# Side-chain substitutions in a minibinder against translation initiation factor IF-1

The target is bacterial translation initiation factor IF-1.

Target sequence: MRIHQRAIVLQVLKGGTFRCHLRDNENHEVNAYPCGNMRRHRIVLCAGDEVTVELSPYDLERGRVIWRQSVE

Starting binder sequence: PSIREIVRGLIPKAKEEIRELRNALSRGEDTRKLRKEAARVDVLLLLMKQMLEEDDEGEESGEYRRLLREIDELERALKELEREIDNAQ

This is the structural model for those sequences.
Amino acid sequence: MRIHQRAIVLQVLKGGTFRCHLRDNENHEVNAYPCGNMRRHRIVLCAGDEVTVELSPYDLERGRVIWRQSVE
Amino acid sequence: PSIREIVRGLIPKAKEEIRELRNALSRGEDTRKLRKEAARVDVLLLLMKQMLEEDDEGEESGEYRRLLREIDELERALKELEREIDNAQ
């Protein structure tokens, strides 16, 4: 069971993961890894990027980045 | 298990976490730590509500409404606790 939440990248970590906080709950941080499609297409994430992460109610501190929000 | 069964099973977990937060606050634990733990429970409750909203089997059932009421009660209790944490710093 996976639920999607919007998050803001705070820091790019060694090993290709990202420290993020939820957009609507800045006190909740998530360590997220990029989905396979993002890895294959070498999508670059930077601090400040808004992303969509998959979360599980069984492990709220880890997630999977599935989408980078377009900058307008 | 069904979405309702998953949410039903998470209710006791959320209740326990709120109780532990209240106990930790009364012991005078670090409010920065408590604020982060409360934020995590906020996320848990949010996900439980989103899961229920996606459960097309049960929107008009008494079980759906009961679970939603329990989650709403927990959200209110958590909001009160968050105010207490902010006031303690």

All structures here are computed, and every statement about binding rests on calculation rather than measurement.

## Round 1

I6F+K13L+A39G+L47E is predicted to bind far worse than the starting design, which remains the baseline. In the binder's first helix, Ile6 rests against target Tyr58 and Lys13 grazes Pro57. In its second, Ala39 meets target Asn27 and His28, and Leu47 covers Ile3 and Gln5. The variant cannot be placed reliably on the target. A carboxylate beside target Ile3 is a plausible cause, though four simultaneous changes prevent attribution.

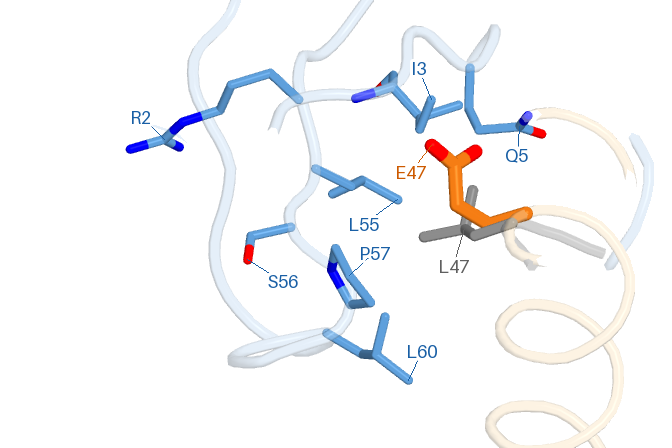
L47E, overlaid on the earlier pose near target Ile3, Gln5 and Leu55, with the old side chain gray, the new one orange and target residues blue. Dashes in these pictures mark polar contacts in a single prediction; a bond that most other predictions lack is treated as absent in the text.

## Round 2

The predicted effect of R40S+L47F+Q50R+E54L is strongly negative, and no dependable pose emerges. Binder Arg40 ordinarily lies against target His28 and Leu60 and forms a salt bridge with Glu61, which serine cannot reproduce. The other substitutions enlarge Leu47, replace the Gln50 that hydrogen-bonds to target Gln5, and alter the peripheral Glu54. Both ends of the contact surface are thus disturbed at once.

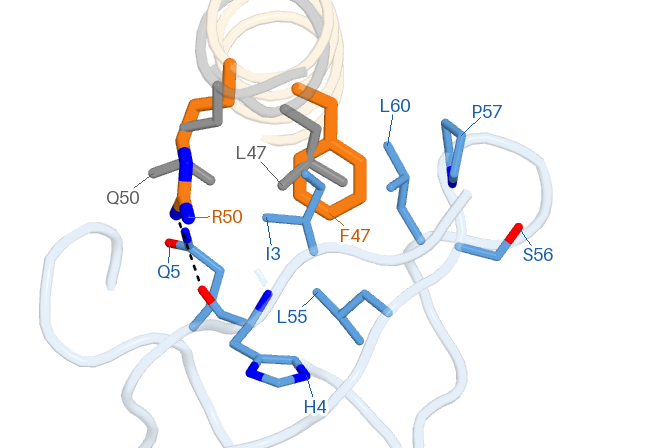
L47F and Q50R beside target Ile3, Gln5 and Leu55.

## Round 3

K36M+A39L+L44M+L46F is predicted to be very harmful, leaving the binding mode uncertain. Binder Lys36 and Leu46 have only marginal contacts, whereas Leu44 sits against target Pro57 and Leu60. Ala39 comes close enough for its backbone to hydrogen-bond to target Asn25. Leucine there may hold the helix away from that loop, although it is not tested alone.

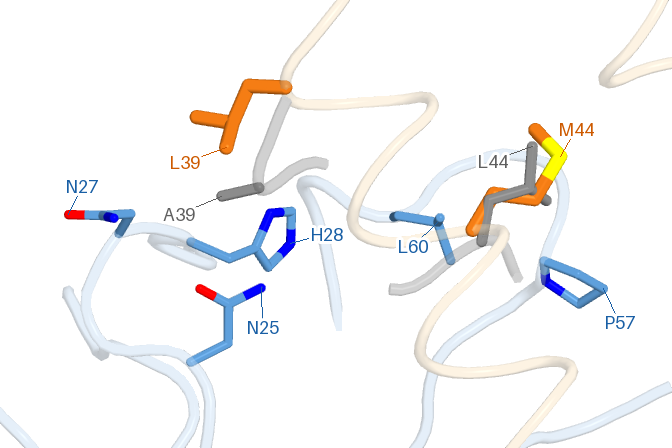
A39L and L44M with target Asn25, Asn27, His28, Pro57 and Leu60.

## Round 4

With I3V+V43Q+L47N+Q50S, the design is predicted to bind much worse. In the baseline, binder Ile3 touches target Met1, Val43 meets Leu22 and His28, and Leu47 and Gln50 share target Ile3 and Gln5. The variant has no settled orientation. Two central hydrophobic residues become amides, and the cost of burying polar groups could explain the loss.

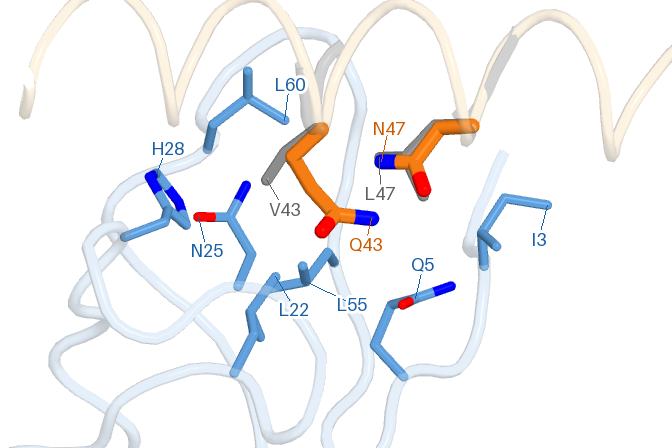
L47N and V43Q, overlaid on the earlier pose, near target Ile3, Gln5, Leu22 and His28.

## Round 5

L47R alone has a large negative predicted effect. Binder Leu47 supplies a compact nonpolar surface to target Ile3 and Gln5, both on strands, and with arginine the model finds no convincing complex. A long, charged side chain presumably cannot shed its water and fit this site. Position 47 is therefore sensitive enough that its replacement could also account for rounds 1, 2 and 4.

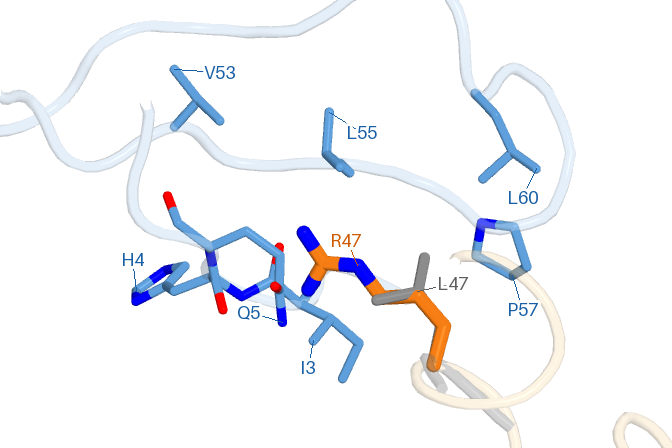
L47R, overlaid on the earlier pose, near target Ile3, Gln5 and Leu55.

## Round 6

V43S is predicted to bind far worse. Binder Ser43 exchanges valine's nonpolar contacts with target Leu22 and His28 for hydrogen bonds to Asn25 and His28. Elsewhere, binder Lys13 reaches target Tyr58 and Lys36 forms a salt bridge with Glu29, but Arg40 leaves Leu60 and Gln50 loses both Ile3 and Gln5. The binder appears to shift, and the new polar interactions seem poor compensation for the lost hydrophobic fit.

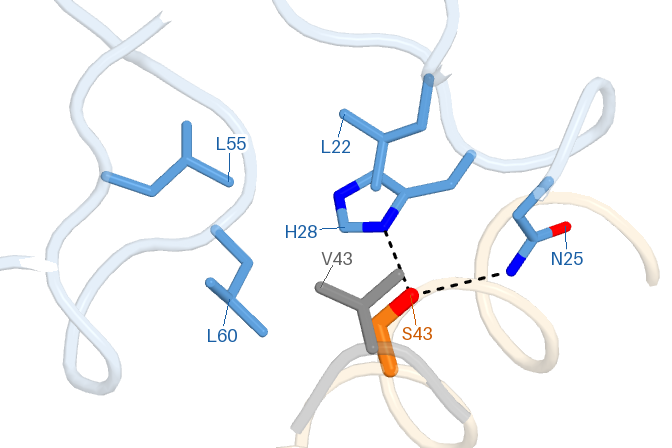
V43S among target Leu22, Asn25 and His28.

## Round 7

A39E is predicted to be severely harmful, and the binder's position becomes ill-defined. The methyl group of binder Ala39 fits against target Asn27 and His28 while its backbone bonds to Asn25. Although these neighbours are polar, glutamate probably needs more room than so close an approach allows. Crowding would also fit the leucine in round 3.

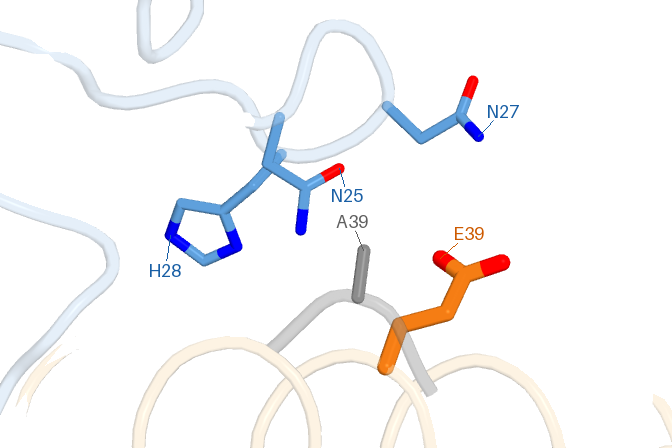
A39E facing target Asn25, Asn27 and His28.

## Round 8

The predicted effect of I3M+D42Y+V43L+M51F is heavily negative, with no trustworthy placement. Binder Ile3 and Met51 both contact target Met1, and Met51 also reaches Ile3 and Pro57. Binder Asp42 only skims target Asn25. Leucine keeps position 43 nonpolar but is larger than valine, so it, or either new aromatic ring, may overfill the interface. Added hydrophobic bulk is evidently not sufficient.

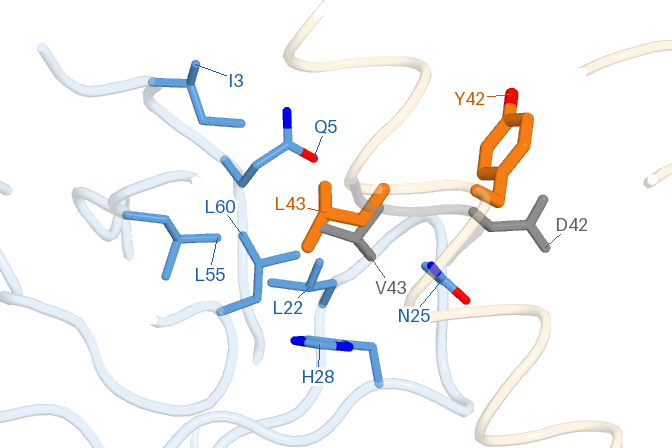
V43L and D42Y near target Leu22, Asn25 and His28.

## Round 9

R35E+K36I+L44P+M51A is predicted to bind much worse and yields no reliable complex. Binder Arg35 and Lys36 merely brush target Asn27, so the other two changes are the likelier causes. Proline at 44 removes the leucine facing target Pro57 and Leu60 and interrupts helical hydrogen bonding. Alanine at 51 is probably too short to span target Met1, Ile3 and Pro57.

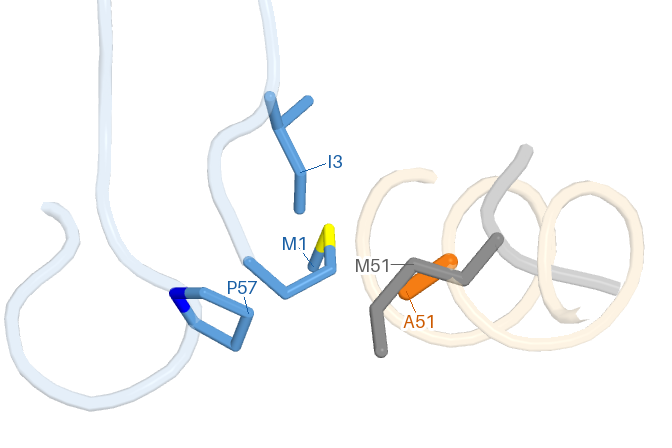
M51A opposite target Met1, Ile3 and Pro57.

## Round 10

R35T is predicted to be helpful and becomes the new baseline. Binder Arg35, on the second helix, makes only glancing contact with the target's loop residue Asn27, whereas threonine settles against it. A short, branched side chain has less mobility to lose than arginine, which may favor this contact at the rim while leaving the central residues intact.

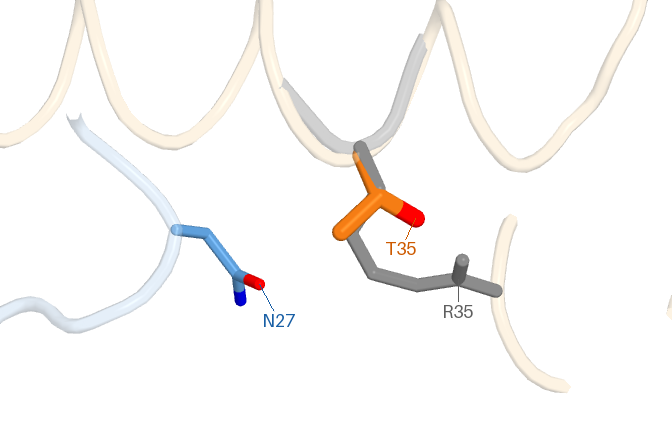
R35T next to target Asn27.

## Round 11

I3V+E16R+M48L+Q50I is predicted to bind better than the R35T baseline, and all four substitutions are carried forward with Thr35. Binder Ile50 keeps the contact with target Ile3 but gives up the hydrogen bond to Gln5. Binder Leu48 now brushes target Pro57, and Ile6 regains its contact with Tyr58. The shorter Val3 only grazes target Met1, and position 16 has no stable contact before or after. Pairing two isoleucines is an appealing explanation, but no single change can be credited.

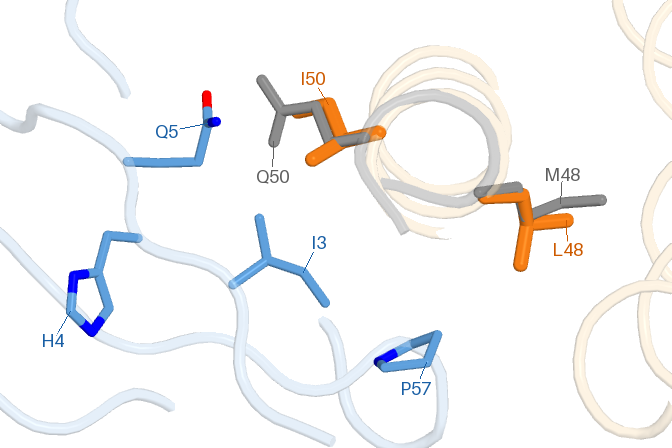
Q50I and M48L with target Ile3, Gln5 and Pro57.

## Round 12

K15R is predicted to be harmless, performing about as well as the round 11 baseline, and is not retained. Neither lysine nor arginine at this position on the binder's first helix makes a lasting contact with the target. An exchange that preserves charge away from the interface would be expected to matter little.

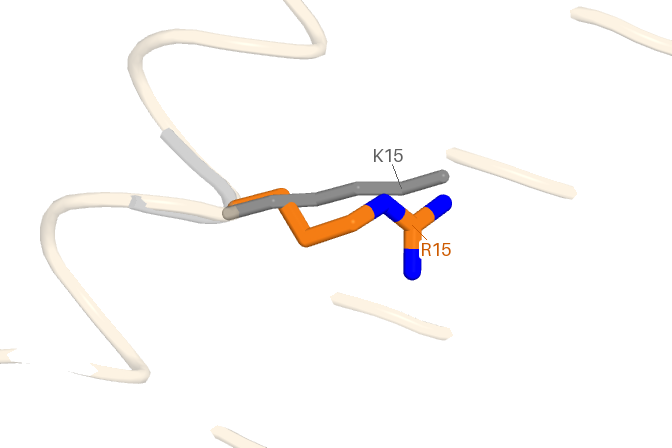
K15R, with no target residue near enough to be drawn.

## Round 13

R40L has a sharply negative predicted effect, and the pose is no longer well defined. Binder Arg40 contacts target His28, Leu60 and Glu61, and its charged tip pairs with the Glu61 carboxylate. Leucine retains some nonpolar surface but has neither the reach nor the charge. Both properties may matter, as serine in round 2 also lacks them.

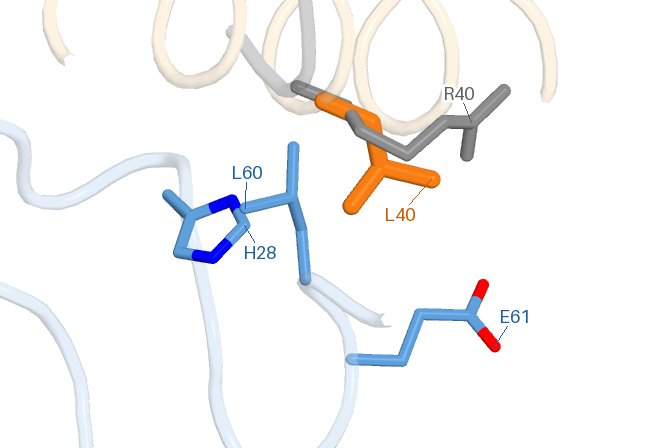
R40L opposite target His28, Leu60 and Glu61.

## Round 14

L47W is predicted to bind far worse. In the current baseline, binder Leu47 nestles among target Ile3, Gln5 and Leu55, and tryptophan leaves no credible docking arrangement. Its broad, rigid ring is probably too large for the space. Taken with L47R, this suggests that the site selects for shape as well as nonpolar character.

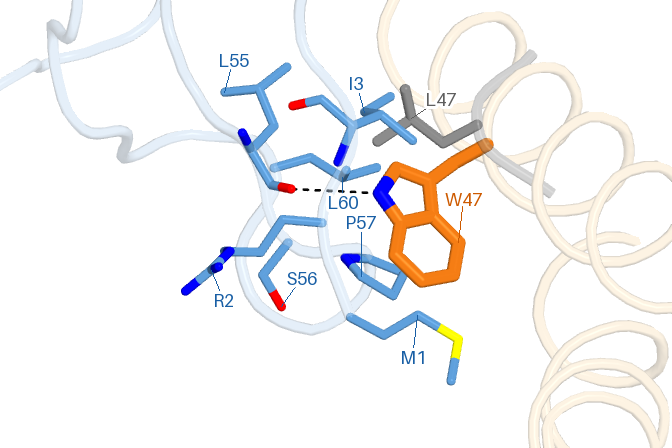
L47W near target Ile3, Leu55, Pro57 and Leu60.

## Round 15

L10I+A39S+R40H+L48V is predicted to be very harmful, and its placement is unresolved. Binder Leu10 lies across target Pro57 and Tyr58, while Leu48 is marginal to Pro57, and both become β-branched, which helices accommodate less readily. Serine adds a hydroxyl at the snug position 39. Histidine at 40 is shorter than arginine and mostly uncharged, so losing the salt bridge to target Glu61 is a likely contributor.

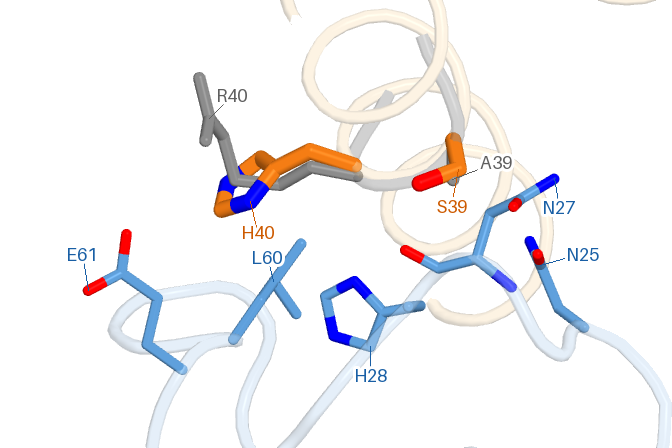
R40H and A39S with target Asn25, Asn27, His28 and Glu61.

## Round 16

For I6W+K36H+L47E+L48H, the predicted effect is large and negative, with no dependable binding geometry. Binder Ile6, which meets target Tyr58, becomes much bulkier, and histidines replace the lightly engaged Lys36 and Leu48. As in round 1, glutamate brings a charge to the site around target Ile3 and Leu55. It is the leading suspect, although both variants also put a ring at position 6.

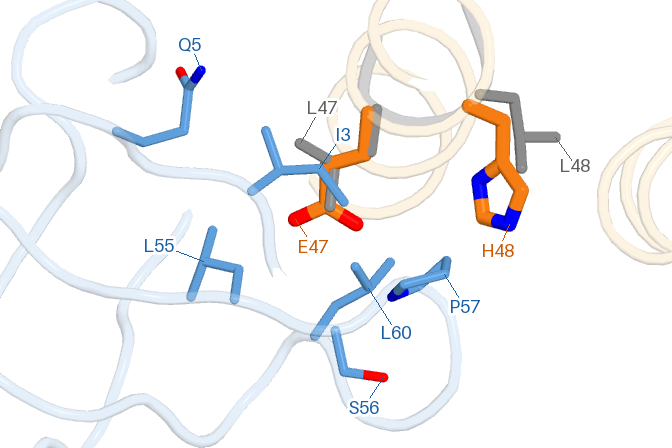
L47E and L48H, overlaid on the earlier pose, near target Ile3, Leu55 and Pro57.

## Round 17

L10R+T35K+A39L+L47A is predicted to bind much worse, and the model cannot orient it with confidence. Long, charged side chains replace binder Leu10, against target Pro57 and Tyr58, and Thr35, against Asn27. Leucine may again crowd position 39, while alanine at 47 probably leaves a gap beside target Ile3 and Leu55. These effects cannot be separated.

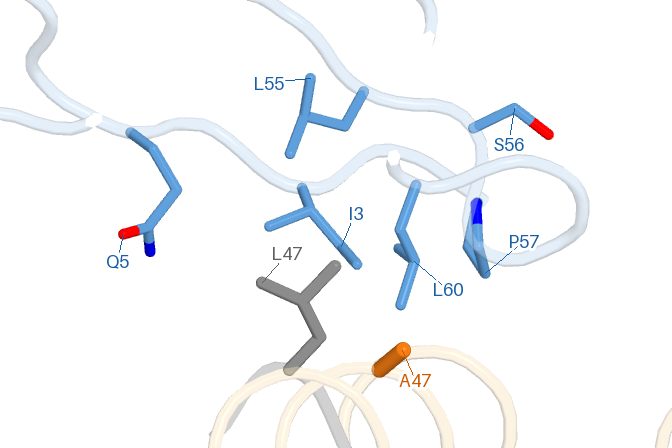
L47A opposite target Ile3, Gln5 and Leu55.

## Round 18

A39V+R40H+L46H+L47V is predicted to be highly harmful, again without a secure pose. Binder Leu46 hardly engages target Gln5, but the other three positions are each already known to be sensitive. Valine is probably too wide at 39, beside target His28, and too short at 47, opposite Leu55. Histidine at 40 is a poor partner for target Glu61.

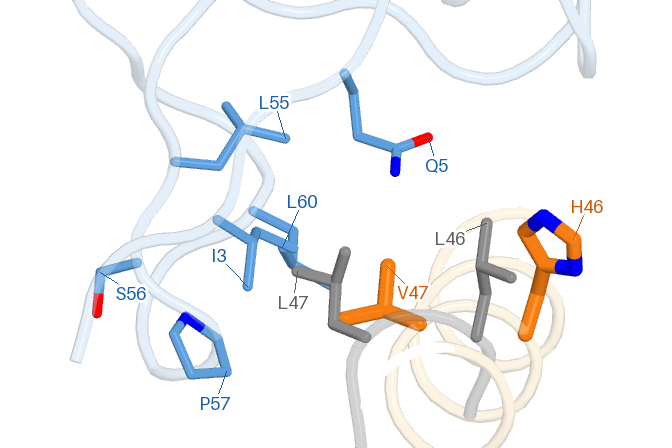
L47V and L46H near target Ile3, Gln5 and Leu55.

## Round 19

R40M+D42M+V43M+M51L has a strongly negative predicted effect and no reliable placement, so the baseline stands. Methionine approaches the length of binder Arg40 but cannot form its salt bridge with target Glu61. It also replaces the peripheral Asp42 and the compact Val43, which fits among target Leu22, Asn25 and His28. Leucine at 51 may suit target Met1, Ile3 and Pro57 less well, though the lost charge at 40 could suffice.

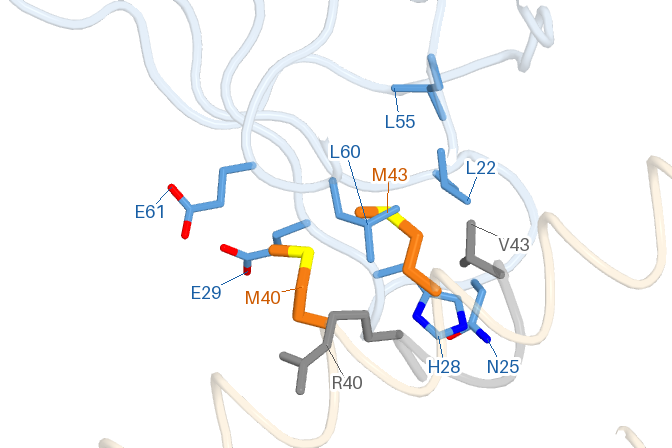
V43M and R40M with target Leu22, His28, Leu60 and Glu61.

## The best design and what the predictions favor

The best design is that of round 11, carrying I3V+E16R+R35T+M48L+Q50I. It is predicted to bind far better than the starting design, with a confidently modelled interface.

Final binder sequence: PSVREIVRGLIPKAKREIRELRNALSRGEDTRKLTKEAARVDVLLLLLKIMLEEDDEGEESGEYRRLLREIDELERALKELEREIDNAQ

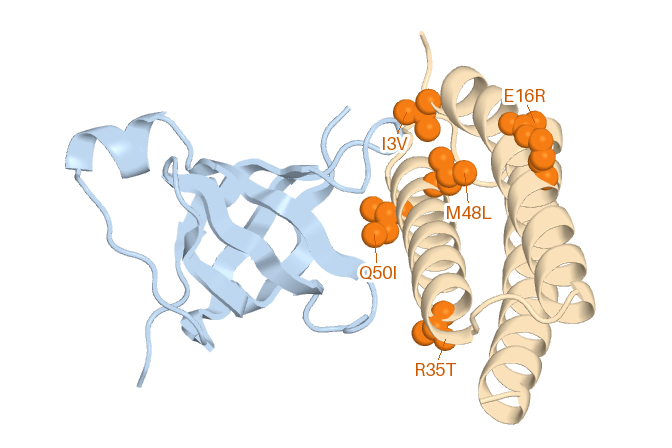
The whole final complex, with the target pale blue, the binder pale orange and the side chains that differ from the start as orange spheres.

The predictions favor a closely fitted second helix, with four positions supported by single substitutions. Binder position 39 suits alanine, which lets the backbone reach target Asn25. Position 40 suits arginine, long and charged enough to cross target His28 and Leu60 and pair with Glu61. Position 43 suits the small, nonpolar valine against target Leu22 and His28, and position 47 suits leucine among target Ile3, Gln5 and Leu55.

Around this centre, binder Leu44 and Met51 cover target Pro57 and its hydrophobic neighbours, while Ile6 and Leu10 from the first helix meet the Pro57–Tyr58 loop. These four are changed only in combinations, so their individual requirements are less certain. The predicted gains come from outside the centre, with threonine at 35 against target Asn27 and a set of changes that includes isoleucine at 50 against target Ile3. The hydrogen bond to target Gln5 appears dispensable.

The predictions argue against charge or a large ring at 47, a polar replacement at 43, a long side chain at 39 and loss of the charge at 40. Extra hydrogen bonds or hydrophobic bulk appear to be no substitute for the close fit of these central side chains.